Interviewer: A leucine on one of the target's helices offers a greasy spot among polar neighbours. The target is a putative acetyltransferase from Serratia ficaria: MNNSILFRQLDEDDADDFLAFRLSALQNAPEAFGMLYQEELARSRQDTANRLKNRLVVGAYQHDSLVGTVGFNQGETAKTRHKGYIWGLYVSDKHRGLGIGERLITELLARLDPQVVQITLSVVKENRSAISLYQRVGFTCYGEEPRALKNTDGYSDEVLMYRLI

The starting design is a 91-residue minibinder: MKSKEEEEFMEKAYKEAKKAKGRPFLGTSYIAVLKYLRGTPGISDEELMKREEAIGKLFKEAMEKGESSEEFLKKAAKKMKKFHREQKAKR

The predicted pose of the binder on its target:
């Protein structure tokens, strides 16, 4: 069995793979995402393709199967193009504990527009493994957002993290 | 007796899966089945979520095992027939 993991940027032709992977991820860990499953499913194929065309999304592949993703949105104005935020970090259950999440982040950092000098993200406070991962790759907590996400039975707080490049 | 609509959906899903560039057509097939389920007349949100979760489990297993789009679609079709029988039995 070949266990090599290939990391590459996704493009428009990856739209269905990306959407399918995100839908599967949202079903397995909905509390870790800021977007509801139904909203994602309602997106057209073209909307998904445009997101991949205009944004940096890195995927991890085992053979032809997408097993992890991470996205980055850069600021769109002259005053904000020096920064951006990470979203959608997810690694499938059977591929966790293999360093794929850290590699997704480092592969994304290697592909950033050179003018980017600040990166932020938010993560559910109880997601200790994700917080630890981000700390290992150089992120620092700078705050907490109380009641950042509304759930069925209450609210989730999020930790706010940043890294300077 | 099975729905002609379901057979037409399956044929369309295979055609759409074949249009996907060089990828396993699994993702395209999964999305097509999910969107088909959302079009079910009169389905409650609770029942729709249950069905979407069942199909998602099949997709996750298909990804892990490297199943073809055809293998996935056959399992999905069998599951959808089971949903139909269960819905009928509640009436």

How do they meet?

Designer: Every complex here is a computed model, so structures and binding outcomes are predictions, not measurements. That leucine is the target's Leu41. The binder's second helix lies against it and against the target's Asp16, Leu19 and Ala20, while its third helix reaches from the target's Tyr37 to Lys94.

Interviewer: Should Pro24→Asn/Tyr30→Phe/Met49→Lys go into the affinity-maturation round?

Designer: Yes, the mutant is predicted to bind better, and it becomes the parent sequence. In the second helix, Phe30 gives up tyrosine's hydrogen bond to target Gln27 but still rests on Ala20, so the ring may be enough. Asn24 grazes target Asp17, position 49 has no steady partner before or after, and binder Lys21 leaves target Asp13. These contacts don't explain the gain.

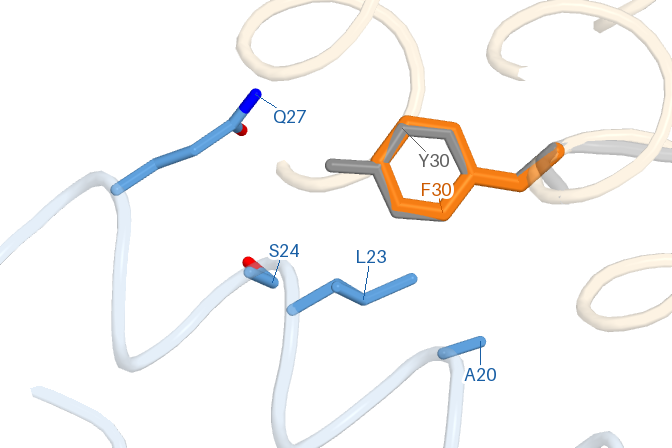
Tyr30→Phe, with the old side chain gray, the new one orange, and target Ala20, Leu23, Ser24 and Gln27 blue. Dashes in these pictures mark polar contacts in a single prediction; the description keeps to bonds found in a majority of the models.

Interviewer: If we introduce Asn24→Asp/Phe30→Tyr/Glu52→Leu, should we expect improvement?

Designer: No, expect a steep decline, with no reliable placement on the target. In the parent sequence, Glu52 lies against target Tyr37 and makes a backbone hydrogen bond with Gln27. Leucine may suit that partly polar spot poorly, and Asp24 could repel target Asp17.

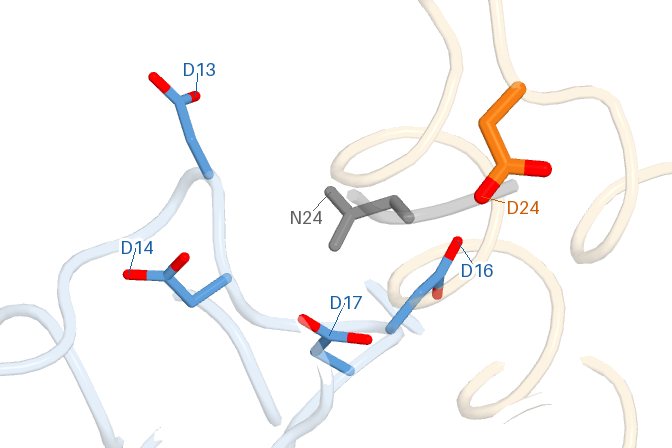
Asn24→Asp laid onto the parent's pose, with target Asp13, Asp14, Asp16 and Asp17.

Interviewer: Would you call Thr28→Glu/Gly56→Val a stronger or weaker binder?

Designer: Much weaker in the prediction, which finds no convincing complex. Thr28 hydrogen-bonds to target Asp16, so glutamate would put two negative charges together. Gly56 just brushes target Gln27, and a branched valine may not fit there.

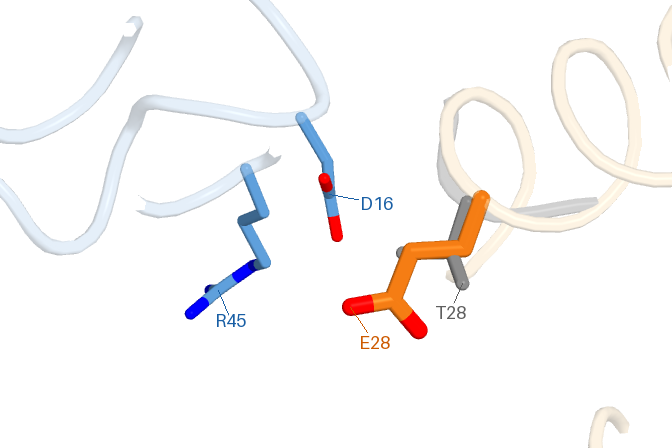
Thr28→Glu with the target's Asp16 and Arg45.

Interviewer: Briefly, Thr28→Ala/Lys35→Arg/Asp45→Glu/Glu64→Asp and binding?

Designer: Predicted binding improves, and all four changes carry forward. Lys35 only leans on target Leu41, whereas Arg35 also hydrogen-bonds to the backbone of Leu41 and Arg43, which suits arginine's several donors. The longer Glu45 reaches target Gln38, where aspartate has no steady contact. Ala28 still touches target Asp16 without the hydrogen bond, and Asp64 keeps the salt bridge to target Lys94. The new bonds plausibly help, though no change is isolated.

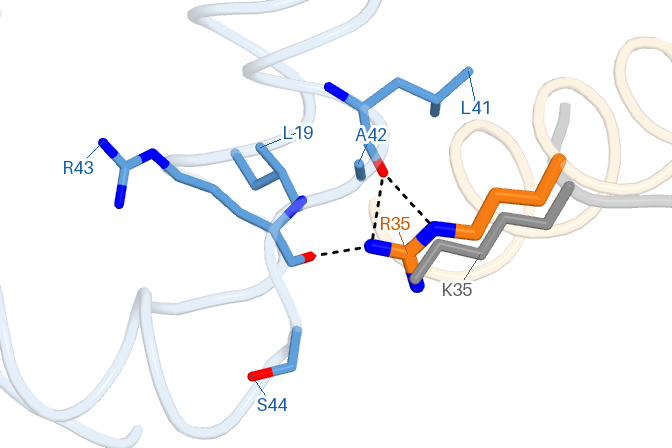
Lys35→Arg with the target's Leu41, Ala42, Arg43 and Ser44.

Interviewer: Does Arg35→Glu/Arg38→Leu/Glu45→Leu/Phe59→Trp belong in affinity maturation?

Designer: No, it badly undermines predicted binding, and the docking becomes uncertain. It replaces the side chains bonding to the target's Leu41 and Arg43 backbone and to Gln38. Tryptophan may also be too bulky where Phe59 meets target Ala20 and Ser24.

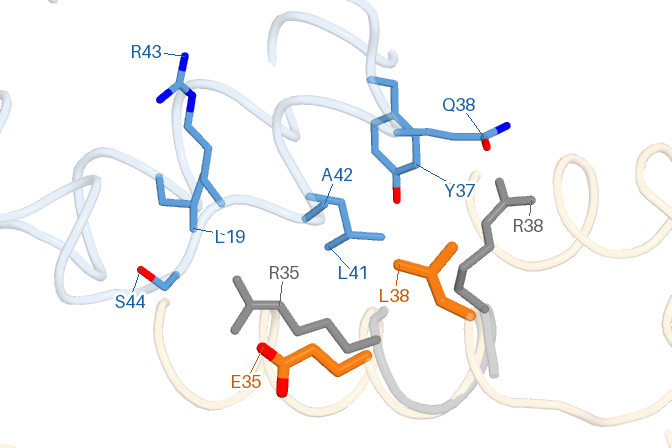
Arg35→Glu/Arg38→Leu laid onto the parent's pose, with target Gln38, Leu41 and Arg43.

Interviewer: Should we expect Glu53→Tyr/Met63→Lys to improve the binder?

Designer: Yes, improvement is expected, and this is the new parent sequence. In the third helix, Met63 rests against target Ser65, while lysine's amine donates a hydrogen bond to the backbone of neighbouring Leu66. Tyr53 skims target Gln27, as glutamate does, and Asn28 too. The gain comes despite binder Lys60 losing its salt bridge to target Asp93.

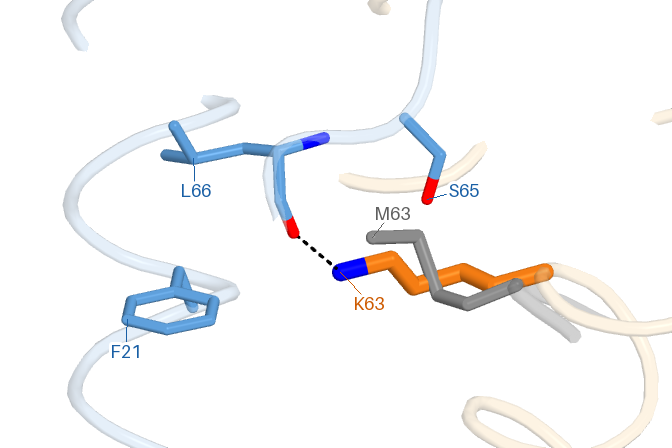
Met63→Lys with the target's Phe21, Ser65 and Leu66.

Interviewer: Stronger or weaker with Ala28→Ile/Leu34→Met/Tyr53→Thr?

Designer: Far weaker, as modelled. Leu34 touches target Leu23, Tyr37 and Leu41, but methionine misses Leu23, suggesting that leucine's branched shape fits better. Ile28 still meets target Asp16, and Thr53 only grazes Gln27. Elsewhere, binder Phe30 and Phe59 lose some packing and Asp64 loses its salt bridge, although Lys60 regains its own.

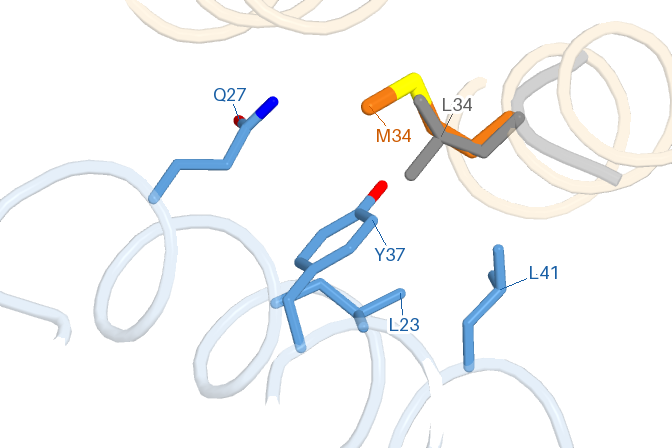
Leu34→Met with the target's Leu23, Gln27, Tyr37 and Leu41.

Interviewer: In short, what does Glu52→Tyr/Lys63→Met do to binding?

Designer: It is predicted to impair it severely. Tyr52 spreads over target Tyr37, Gln38 and Leu41 but loses the backbone hydrogen bond with Gln27. Met63 cannot make lysine's bond to target Leu66, and binder Arg35 loses its bond to Leu41. New salt bridges form elsewhere, alongside a like-charge pairing, but apparently don't compensate.

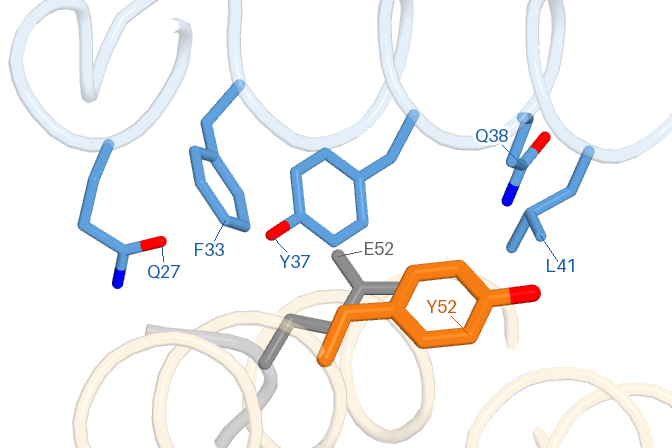
Glu52→Tyr with the target's Gln27, Tyr37, Gln38 and Leu41.

Interviewer: Should Met10→Phe/Arg23→Asp/Ser68→Thr go into the maturation round?

Designer: Yes, it boosts computed binding and becomes the parent sequence. None of these positions, in the first helix, second helix and a loop respectively, steadily touches the target before or after. Binder Lys49 now settles against target Phe33, but the contacts don't show why, so any benefit is probably indirect.

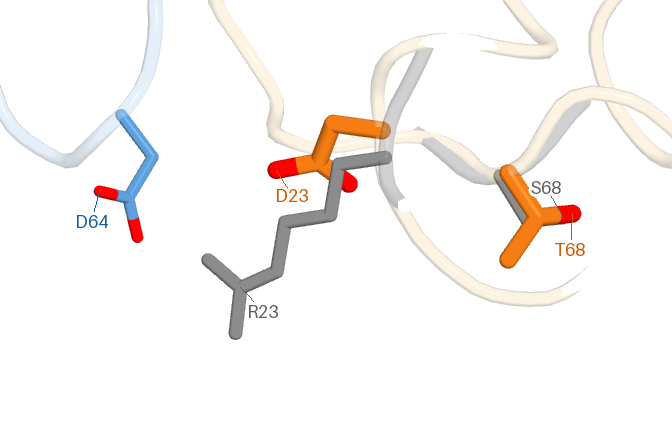
The binder's Arg23→Asp/Ser68→Thr with the target's Asp64.

Interviewer: If we introduce Lys49→Phe/Tyr53→Val/Phe59→Met, should the binder improve?

Designer: No, expect a large decline. Lys49 and Tyr53 both lie against Phe33 in a target loop, and the lysine hydrogen-bonds to its backbone. Both replacements leave it, Phe49 for target Gln27 and Tyr37, Val53 for Gln27. Met59 only brushes target Ala20, whereas the phenylalanine ring covers Ala20 and Ser24. Either loss could matter.

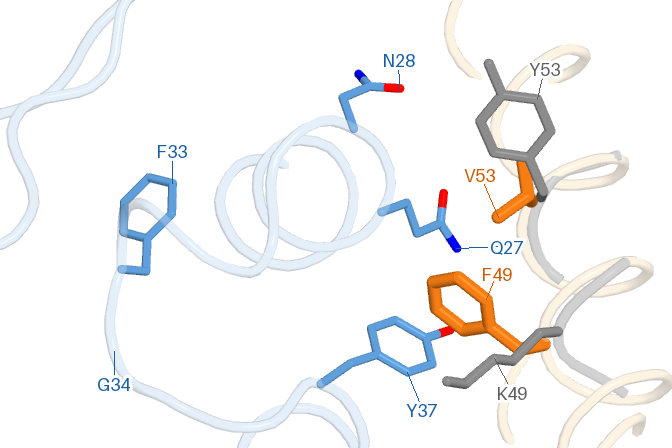
Lys49→Phe/Tyr53→Val with the target's Gln27, Asn28, Phe33 and Tyr37.

Interviewer: Would Ala28→Ser/Ile31→Leu/Glu45→Gln/Glu52→Asp make a stronger or weaker binder?

Designer: A much weaker one is predicted, conservative as the changes look. Leu31 and Asp52 keep the old partners, and Ser28 adds a hydrogen bond to target Asp16. But Gln45 lets go of target Gln38, and binder Leu34, Arg35 and Arg38 lose packing against target Leu23, Leu41 and Gln38 respectively. Small differences may together loosen that patch.

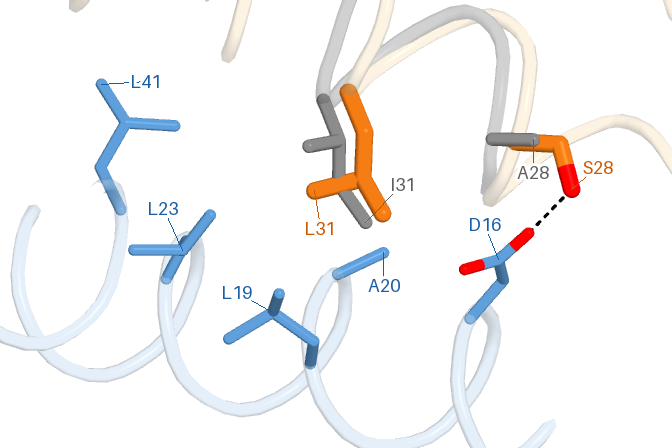
Ile31→Leu/Ala28→Ser with the target's Asp16, Leu19 and Ala20.

Interviewer: Briefly, Ala20→Gly/Ala28→Lys/Tyr53→Glu and binding?

Designer: Modelled binding is greatly impaired, and the binder sits differently. Position 28 leaves target Asp16 for a backbone hydrogen bond with Tyr37, so lysine may be too long for the original spot despite its complementary charge. Glu53 loses the ring's contact with target Phe33. The binder's loop position 20 has no steady partner either way.

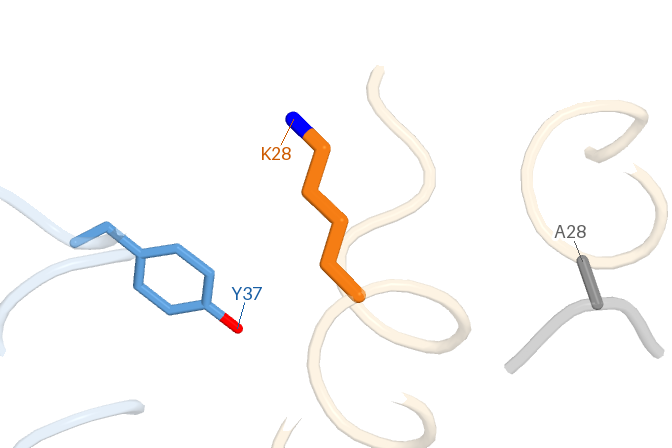
Ala28→Lys with target Tyr37, the old binder laid onto the new pose.

Interviewer: Would you take Phe30→Leu/Leu34→Trp/Arg38→Ser/Glu52→Arg into affinity maturation?

Designer: No, predicted binding falls sharply, and no trustworthy arrangement emerges. Tryptophan may crowd target Leu23 and Leu41, while serine probably can't reach Gln38 and Leu41 as arginine does. The mutant also removes the ring on target Ala20 and reverses the charge beside Tyr37, so the blame can't be apportioned.

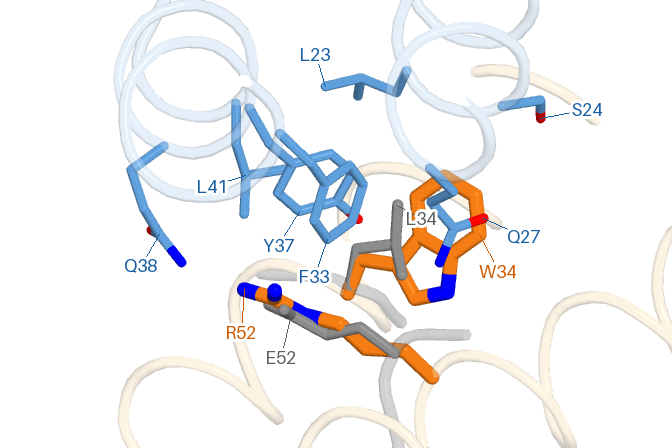
Leu34→Trp/Glu52→Arg with the target's Leu23, Gln27, Tyr37 and Leu41.

Interviewer: Should we expect improvement from Asp23→Thr/Ala28→Lys/Gly56→Pro?

Designer: No, expect a major drop, without a dependable pose. Binder Asp23 has no steady contact to lose. Lysine again replaces the small residue facing target Asp16, and proline may distort the third helix where it passes target Gln27.

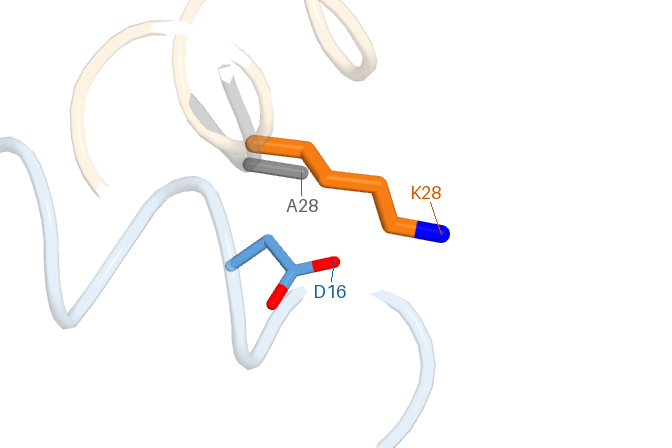
Ala28→Lys with the target's Asp16.

Interviewer: Is Lys49→Ala/Lys63→Val stronger or weaker?

Designer: Weaker, by prediction. Ala49 loses target Phe33, and Val63 touches target Ser65 instead of bonding to Leu66. Binder Glu45 also loses its bond to target Gln38. Both lysines probably serve by delivering an amine to the target's backbone, which short nonpolar side chains cannot do.

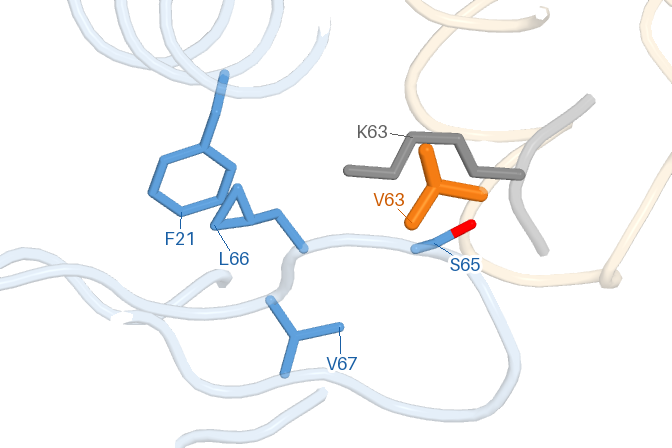
Lys63→Val with the target's Phe21, Ser65, Leu66 and Val67.

Interviewer: Which design is best overall?

Designer: The parent sequence that emerges from Met10→Phe/Arg23→Asp/Ser68→Thr, predicted to bind far better than the start: MKSKEEEEFFEKAYKEAKKAKGDNFLGASFIAVLRYLRGTPGISEEELKKREYAIGKLFKEAKDKGETSEEFLKKAAKKMKKFHREQKAKR

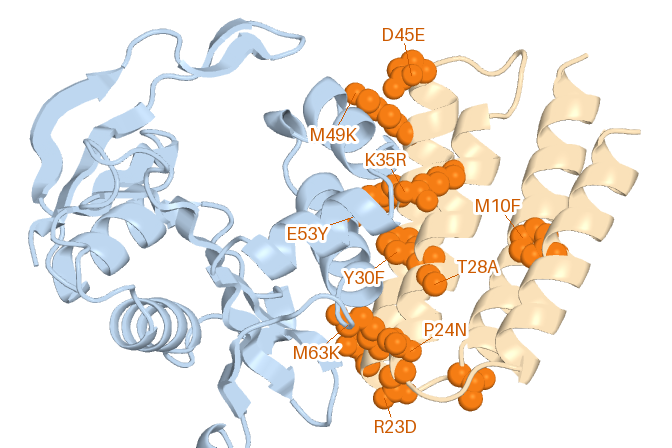
The final complex, with the target pale blue, the binder pale orange and side chains differing from the start as orange spheres.

Interviewer: What does this target want from a binder?

Designer: The predictions favor a snug nonpolar centre, with binder Phe30, Ile31, Leu34 and Phe59 covering target Leu19, Ala20, Leu23, Ser24 and Leu41, and a small Ala28 against target Asp16.

Around it, they favor long donors that reach the target's backbone: Arg35 to Leu41 and Arg43, Lys49 to Phe33, and Lys63 to Leu66. The binder's Arg38 and Glu45 hold target Gln38, its Glu52 meets Gln27 and Tyr37, its Tyr53 rests on Phe33, its Lys60 bonds to Asn28, and its Asp64 pairs with Lys94.

Because the changes come in groups, single-position rules are inferences. Still, the predictions argue against bulk or charge at binder position 28, valine or proline at 56, replacing Leu34, Glu52 or Phe59, and trading those backbone-bonding side chains for nonpolar ones.